# Heavy- and light-chain substitutions in an antibody Fv against a Bacteroidota rhodanese-like protein

## The target, the starting design and the site

The target was a rhodanese-like domain-containing protein from Bacteroidota. The binder was an antibody Fv, one heavy and one light variable domain. Every structure and every binding outcome below was computed by a structure prediction model; none was measured in an assay.

Target sequence: MKRTIASLLFLAGTFVACSQTPLWTKDQLMPTKDLAEKIKTNAKDKPIILNVGPMELIKTAVEVGRATSVTGIEKIKSTVAMENKNKVVVVYCGCCSYASCPNIKPAYDALISTGFKNAKVLELPDGIKPDWVAKGYPMEE

Starting design, heavy and light chains: VH: QVQLKESGPGLVAPSQSLSITCTVSGFSHRNRRDNWVRQPPGKGLEWLGMIDRQGDTSYNSALKSRLSISKDNSKSQVFLKMNSLHTDDTARYYCARTSPEKKAYWGQGTTLTVSS VL: DIQMTQSPASLSASVGETVTITCRASGNILNVLAWYQQKQGKSPQLLVYYAYRLADGVPSRFSGSGSGTQYSLKINSLQPEDFGSYYCQHDYGMSITFGGGTKLEIK

Backbone model:
């Protein structure tokens, strides 16, 4: 840039220097309505559901503890150890948005690293209470 | 069913510390966070804090500096400790699992009187 | 913390009347709101969860409504057993706040 501020602009990092929430792609997200329907109908392709945070248990979900801990990561791996690697595995935290929960990325990465290519994040924009429970979707009794 | 029962000292002098125990029996997949709530005589309910299944706590910001919540899973017990008691801390103290859906569970409460 | 402002603080009504109690939240609580009834000397009992859903065993004369920051509890055809105190409570996020309460007295 021939301007003084343009020398800052060819840093190319002005927008990349901003603190932004990482984006999850559509292929990495599981819509809540779709998951709820698979649970309600006991679908043959119903995903394995892992609760990787502190919140309420979705019906048929497995509680693995917080994925920010070594113990939680080990429990994720042991829980899926005998499963077919092509199976869909859905993780959720539910404390807050799926986009900002600290437990989601470690859990997702653990599944990918162990070969679960179809791992997904449950799409909870505001958390489990407003986006799942308040909608009447299935909970573990 | 989940059942909760509080036990505490009843009477404590100002400036001392309160310790109350909540004994939890039964199990619920839905509500796995234990809350402490108090109610001064003739007044409303005040949330003090909670502890989740993993042992992480959250506190009422106005009281946080005086509160500590812990648990012993082997005994199914949750503990409330409050330091630097005032006469204004006189209240009935409850442990509770408040509802994420259809049910809430409350103990009967235990009365604390803070008096000289 | 989100604050809950409940009104009225006290209310007197006759059997058969309809009463409404309101709560306002200082921020959006996305319908994660409960209503409790508390009889003298007893623990609170859940009436409504998620703003409008009745807890098991609660008579249909009770109803909850609202969204965002404003919520109401309505009691139609008031009965003698309905006297006591009523509290709203949000449970959105990692903290809980109760409203100040409403003491309902039957004439």
């Amino acid at each position: 840039m021939k301007r003084t501020i343009a020398s800052l602009l060819f840093l190319a990092g002005t927008f990349v220097a901003c603190s932004q929430t990482p984006l999850w792609t559509k292929d990495q997200l599981m819509p809540t309505k779709d998951l709820a329907e698979k649970i309600k109908t006991n679908a043959k392709d119903k995903p394995i559901i892992l609760n990787v945070g502190p919140m309420e248990l979705i019906k048929t979900a497995v509680e693995v503890g917080r994925a920010t801990s070594v113990t939680g990561i080990e429990k994720i791996k042991s829980t899926v150890a005998m499963e077919n690697k092509n199976k869909v595995v859905v993780v959720y935290c539910g404390c807050c948005s799926y986009a900002s929960c600290p437990n989601i990325k470690p859990a997702y990465d653990a599944l990918i690293s162990t070969g679960f290519k179809n791992a997904k994040v449950l799409e909870l924009p505001d958390g489990i209470k407003p986006d799942w429970v308040a909608k009447g979707y299935p909970m573990e009794e | 069913q989940v059942q909760l029962k509080e036990s505490g000292p009843g009477l404590v002098a100002p400036s001392q510390s309160l310790s109350i125990t909540c004994t939890v029996s039964g199990f619920s997949h839905r509500n796995r966070r234990d809350n402490w709530v108090r109610q001064p005589p003739g007044k409303g309910l005040e949330w003090l804090g909670m502890i989740d299944r993993q042992g992480d706590t959250s506190y009422n910001s106005a009281l946080k500096s005086r509160l500590s919540i812990s648990k012993d899973n082997s005994k199914s017990q949750v503990f409330l400790k409050m330091n630097s008691l005032h006469t204004d801390d006189t209240a009935r103290y409850y442990c509770a699992r408040t509802s994420p859906e259809k049910k809430a569970y409350w103990g009967q409460g235990t009365t604390l009187t803070v008096s000289s | 913390d989100i604050q809950m402002t409940q009104s009225p603080a006290s209310l007197s009504a006759s059997v058969g009347e309809t009463v409404t109690i309101t709560c306002r939240a200082s921020g959006n609580i996305l319908n994660v709101l409960a209503w409790y009834q508390q009889k003298q000397g007893k623990s609170p009992q859940l009436l409504v969860y998620y703003a409008y859903r009745l807890a098991d065993g609660v008579p249909s004369r009770f109803s909850g409504s609202g969204s965002g920051t404003q919520y109401s509890l309505k009691i139609n055809s008031l009965q003698p057993e309905d006297f006591g105190s009523y509290y709203c409570q949000h449970d959105y996020g990692m903290s809980i706040t109760f409203g100040g309460g409403t003491k309902l007295e039957i004439k």

Residues are numbered sequentially along each chain, not by an antibody scheme.

The site combined two kinds of surface. One was rich in acidic residues: E56 and E63 in loops, and E140 and E141 at the C-terminal end, with the basic R66 close by. The other was a helical stretch, K129, P130, V133 and A134, with D126 just before it. In the starting design the heavy chain mostly faced the acidic loops and the light chain mostly faced the helix. Each trial below was compared with the best design so far, called the reference; at the outset this was the starting design.

## Trial 1: heavy Q54N

Heavy Q54, in CDR-H2, made only marginal contact with the target's G65 and R66. The substitution shortened the side chain by one carbon and kept its amide. Where heavy Q54N was made, this binder's predicted affinity was preserved, and the reference did not change. N54 hydrogen-bonded to the backbone of G53 and packed against R66. These contacts brought no predicted gain, perhaps because a neutral amide adds little beside charged neighbors.

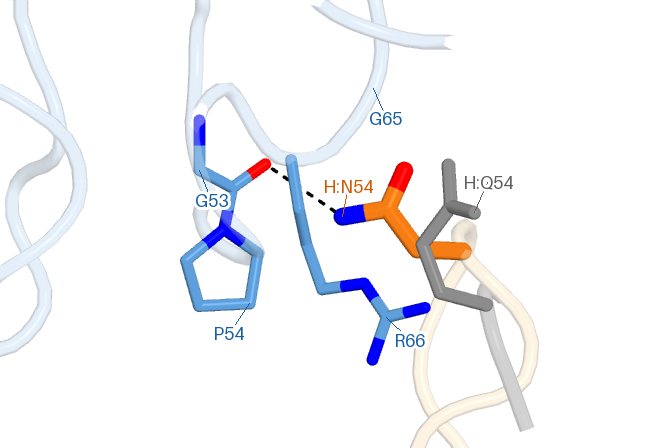
Heavy Q54N, with the old side chain in gray, the new one in orange and target residues G53, P54, G65 and R66 in blue. Only one of the repeated predictions is pictured each time, with dashes for its possible hydrogen bonds; the text goes by what most predictions agree on, which may be fewer bonds.

## Trial 2: heavy Q54T

The same glutamine, still in its loose position near G65 and R66, was replaced by threonine, which is smaller and branched. Heavy Q54T and predicted binding to the target: no change in either direction, so the reference stood. T54 packed against P54 of the target. One small contact was probably exchanged for another, with no charge brought to the acidic loops.

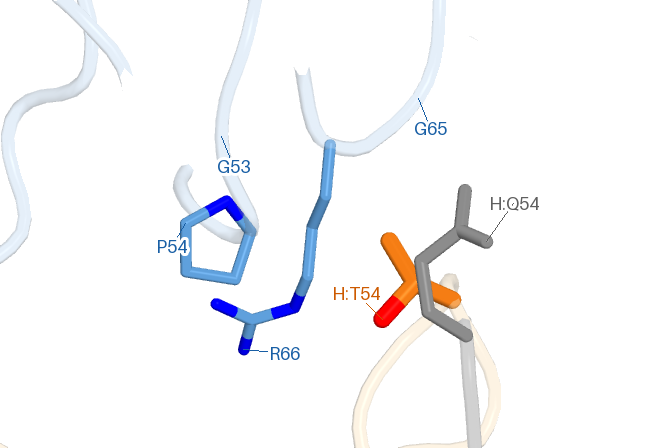
Heavy Q54T, shown with target residues G53, P54, G65 and R66.

## Trial 3: light R53Q

Light R53, in CDR-L2, reached the helix and hydrogen-bonded through its side chain to the backbone of A134. Glutamine is shorter and uncharged. Within the binder, the light R53Q change was not predicted to alter affinity for the target, and the reference was kept. Q53 held no lasting contact, which suggests that the arginine's hydrogen bond contributed little.

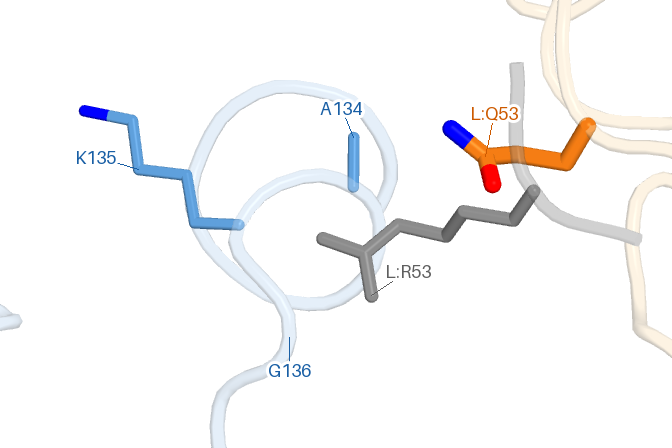
Light R53Q, shown with target residues A134, K135 and G136.

## Trial 4: heavy R33Y

Heavy R33, in CDR-H1, formed a salt bridge with E56 but also sat close to K129, a residue of like charge. Tyrosine replaced the charge with an aromatic ring and a hydroxyl. Heavy R33Y was predicted to improve binding to the target, and the design carrying it became the reference. Y33 hydrogen-bonded to E56 and packed against it. Nearby, heavy N31 gained a hydrogen bond to the backbone of L57, while heavy D56 no longer packed against R66. A likely reason is that tyrosine kept a polar link to E56 without repelling K129.

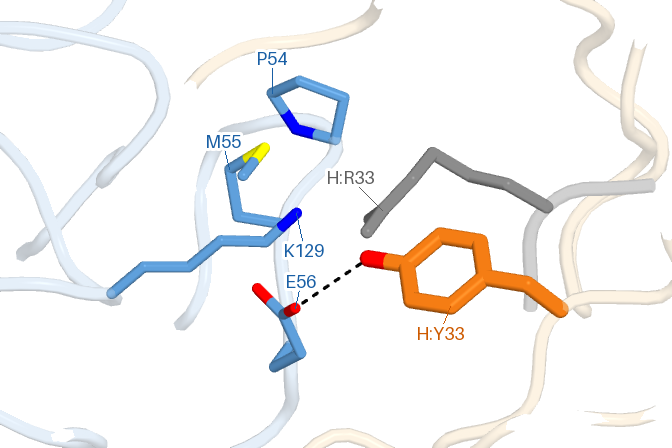
Heavy R33Y, shown with target residues P54, M55, E56 and K129.

## Trial 5: heavy Q54R

In the new reference, heavy Q54 had moved into contact with E63, packing against it and hydrogen-bonding to it. Arginine is longer and positively charged. Where heavy Q54R was made, this binder's predicted affinity climbed, and the substitution was carried forward. R54 formed a salt bridge with E63, hydrogen-bonded to the backbone of the target's P54 and packed against that proline. The gain probably came from placing a positive charge opposite an acidic residue, which neither asparagine nor threonine could do.

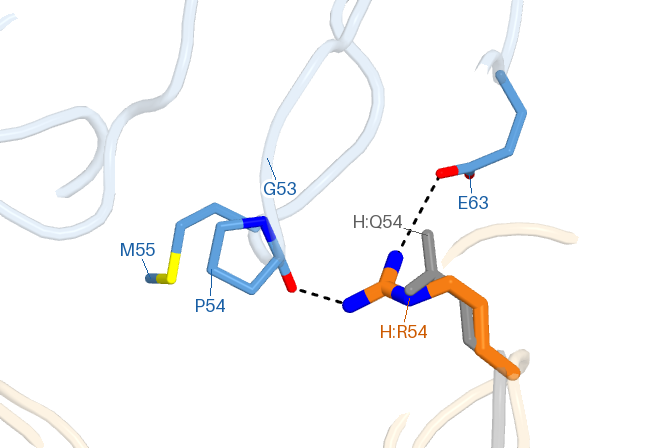
Heavy Q54R, shown with target residues G53, P54, M55 and E63.

## Trial 6: light L30H

Light L30, in CDR-L1, packed against D126 and P130. Histidine is of broadly similar size but polar and aromatic. Light L30H and predicted binding to the target: upward, so this design became the reference. H30 packed against the same two residues, and the changes elsewhere were mixed: heavy P100 moved from M139 to V133, while heavy H29 and R30 lost contacts with E141. The contacts do not clearly explain the gain, though a polar ring may suit the acidic D126 better than leucine does.

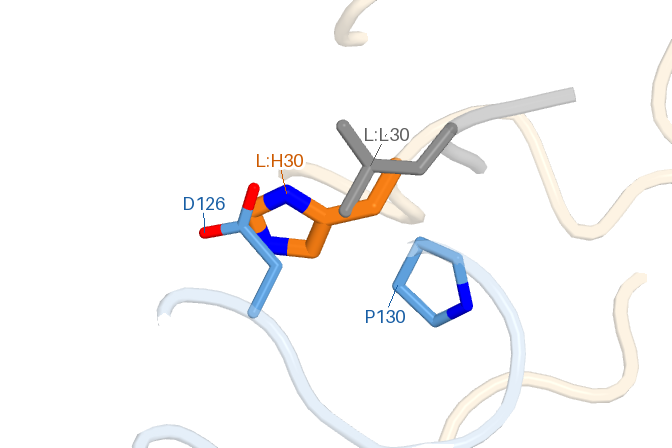
Light L30H, shown with target residues D126 and P130.

## Trial 7: heavy R53L

Heavy R53, beside R54 in CDR-H2, formed a salt bridge with E63, hydrogen-bonded to the backbone of M55 and packed against L57. Leucine kept some bulk but lost the charge and all hydrogen-bonding ability. Within the binder, the heavy R53L change was predicted to decrease affinity for the target, and the reference was retained. L53 held no lasting contact, and heavy E101 also stopped packing against M139. The loss of positive charge facing E63 is the likeliest cause.

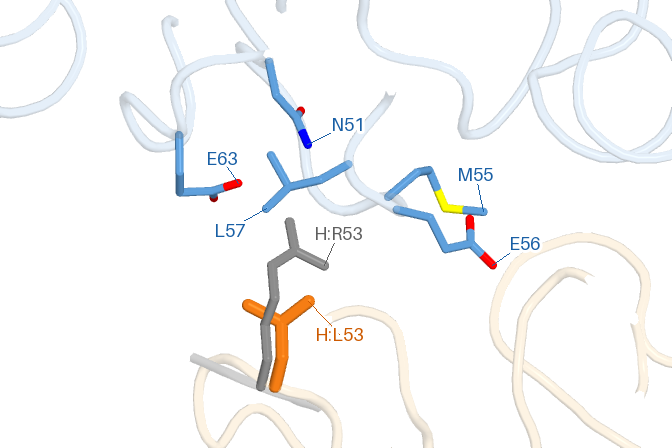
Heavy R53L, shown with target residues N51, M55, E56, L57 and E63.

## Trial 8: heavy P100R

Heavy P100, in CDR-H3, packed against E56 and V133. Arginine brought length and a positive charge. Heavy P100R was predicted to have no real effect on binding to the target, and the reference remained in place. R100 formed a salt bridge with E141, but the proline's packing was gone, as was the contact between heavy E101 and M139. Gain and loss may simply have offset each other.

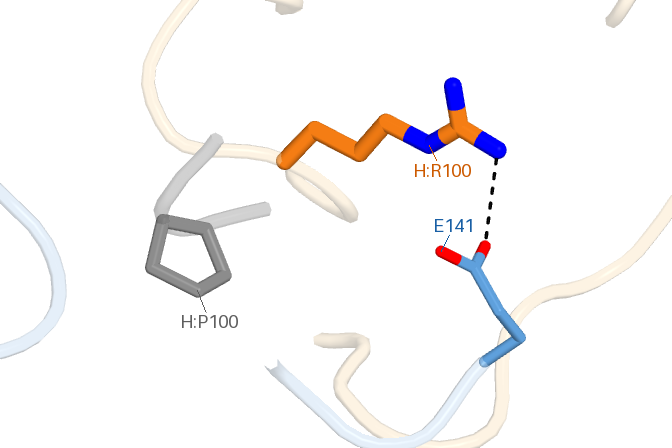
Heavy P100R, with the old binder laid onto the new pose and target residue E141 shown.

## Trial 9: light V32Y

Light V32, in CDR-L1, packed against K129. Tyrosine is much larger and carries a hydroxyl. Where light V32Y was made, this binder's predicted affinity slipped a long way, and the reference was unchanged. Y32 itself gained contacts, packing against M55, C95, G127 and K129 and hydrogen-bonding to the backbone of G94 and I128. The whole pose shifted, however, and heavy Y33 lost its contacts with E56. The larger ring was probably accommodated only at the expense of the heavy chain's placement.

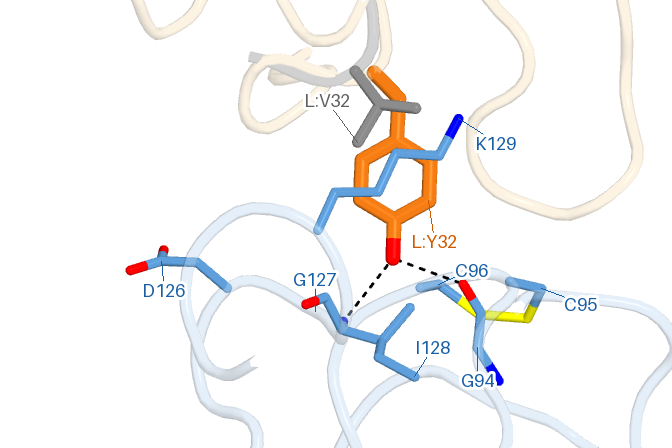
Light V32Y, with the old binder laid onto the new pose and target residues G94, C95, C96, D126, G127, I128 and K129 shown.

## Trial 10: heavy H29L

Heavy H29, in CDR-H1, had no lasting contact with the target in the reference. Leucine replaced its polar ring with an aliphatic chain. Heavy H29L and predicted binding to the target: level, with the reference kept. L29 made only a fleeting contact with E141. A side chain at the margin of the interface would be expected to matter little.

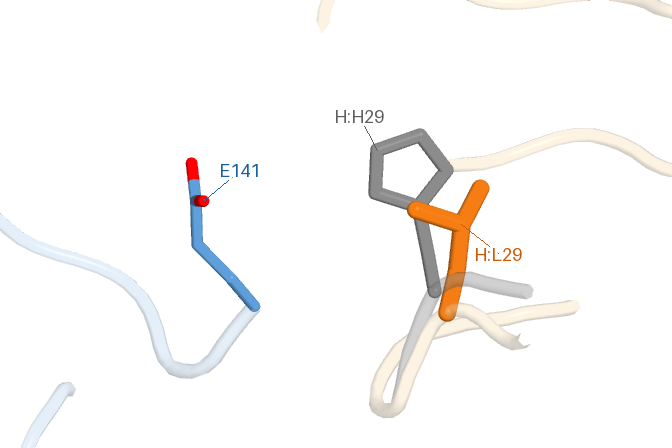
Heavy H29L, shown with target residue E141.

## Trial 11: light D91E

Light D91, in CDR-L3, formed a salt bridge with K129, and its backbone hydrogen-bonded to the same lysine. Glutamate has the same charge on a side chain one carbon longer. Within the binder, the light D91E change was not predicted to alter affinity for the target, and the reference stood. E91 kept both interactions, so the negative charge probably matters more than the exact length.

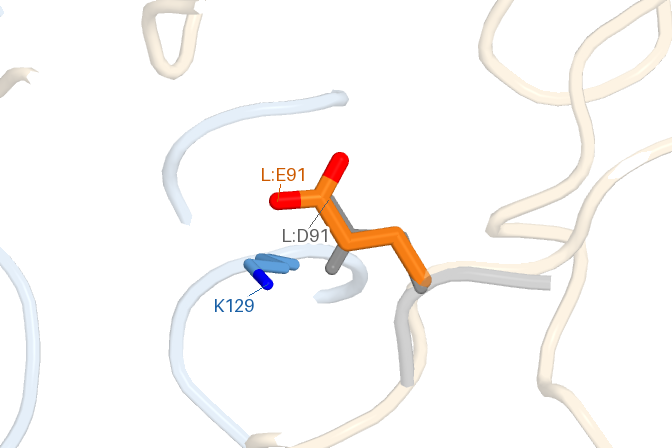
Light D91E, shown with target residue K129.

## Trial 12: light R53W

Light R53 still hydrogen-bonded to the backbone of A134. Tryptophan offered a large aromatic surface instead of a charge. Light R53W was predicted to leave binding to the target as it was, and the reference did not change. W53 only grazed A134. As with glutamine, losing the hydrogen bond carried no visible cost, so this position is probably peripheral.

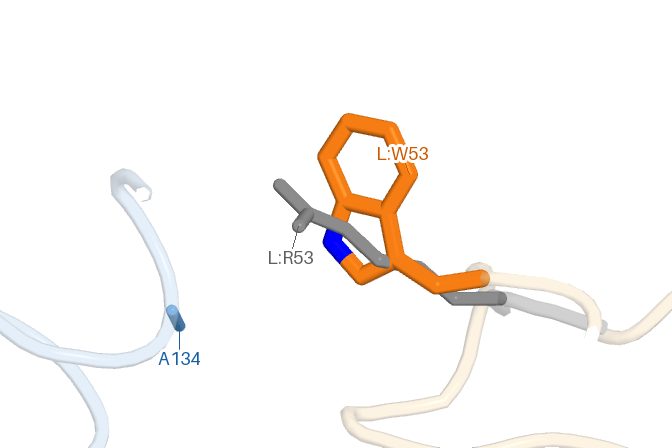
Light R53W, shown with target residue A134.

## Trial 13: heavy R54L

Heavy R54, introduced in trial 5, formed a salt bridge with E63, hydrogen-bonded to the backbone of the target's P54 and packed against both residues. Leucine removed the charge. Where heavy R54L was made, this binder's predicted affinity fell, and the reference was kept. L54 made only weak contact with G53, P54 and E63. An aliphatic side chain probably cannot replace a charged one beside a glutamate.

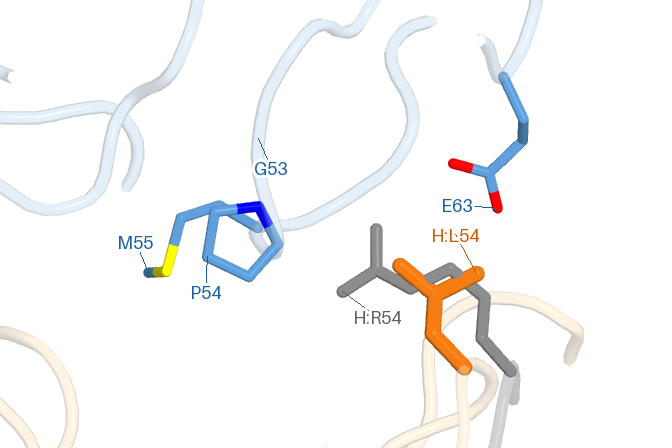
Heavy R54L, shown with target residues G53, P54, M55 and E63.

## Trial 14: heavy R54V

The same arginine, with the same contacts to P54 and E63, was replaced by valine, which is shorter still and also uncharged. Heavy R54V and predicted binding to the target: sharply downward, with the reference left as it was. V54 had only slight contact with E63, and heavy E101 no longer packed against M139. The missing charge, together with the shorter reach, is a reasonable explanation.

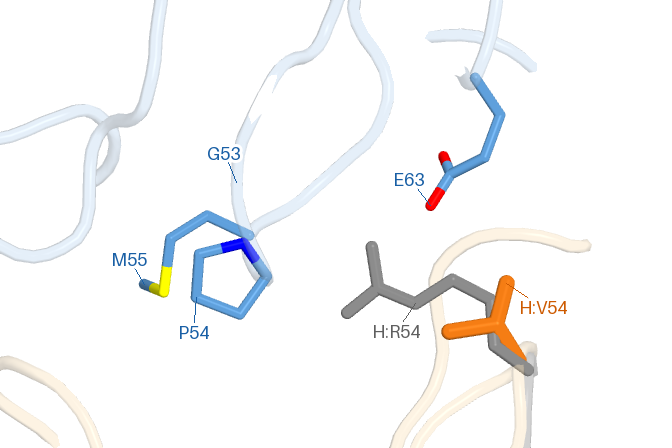
Heavy R54V, shown with target residues G53, P54, M55 and E63.

## The final design

The best design overall was the reference set in trial 6, which carried heavy R33Y + heavy Q54R + light L30H. It was predicted to bind far better than the starting design, and the model was confident in its interface.

Final design, heavy and light chains: VH: QVQLKESGPGLVAPSQSLSITCTVSGFSHRNRYDNWVRQPPGKGLEWLGMIDRRGDTSYNSALKSRLSISKDNSKSQVFLKMNSLHTDDTARYYCARTSPEKKAYWGQGTTLTVSS VL: DIQMTQSPASLSASVGETVTITCRASGNIHNVLAWYQQKQGKSPQLLVYYAYRLADGVPSRFSGSGSGTQYSLKINSLQPEDFGSYYCQHDYGMSITFGGGTKLEIK

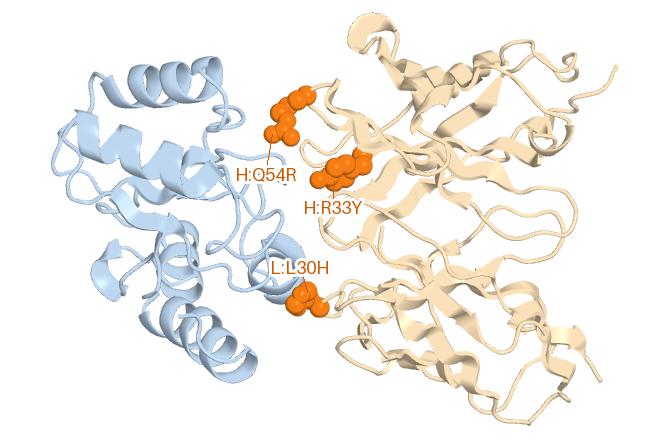
The whole final complex, with the target in pale blue, the binder in pale orange and the side chains that differ from the start as orange spheres.

## What this target wants from a binder

The predictions favor positive charge in CDR-H2 facing E63. Arginine at heavy 53 and heavy 54 served this purpose, and the uncharged replacements tried for either arginine were predicted to weaken binding. At heavy 33, near both E56 and K129, they favor tyrosine over arginine: an aromatic residue that can hydrogen-bond without adding a like charge beside the lysine.

On the light chain, a negative charge at position 91 suits K129, and aspartate and glutamate were predicted to serve equally well. Position 32 favors a small side chain such as valine; tyrosine there is best avoided, since its own new contacts came with a shifted pose. Histidine at light 30 was preferred to leucine beside D126 and P130, though the reason remains uncertain.

Heavy 29 and light 53 tolerated the changes tried and appear to offer little leverage. Heavy 100 accepted either proline or arginine. More broadly, a new contact did not guarantee a predicted gain: those that helped at heavy 33 and 54 matched the charge of the target's surface and left the rest of the interface largely in place.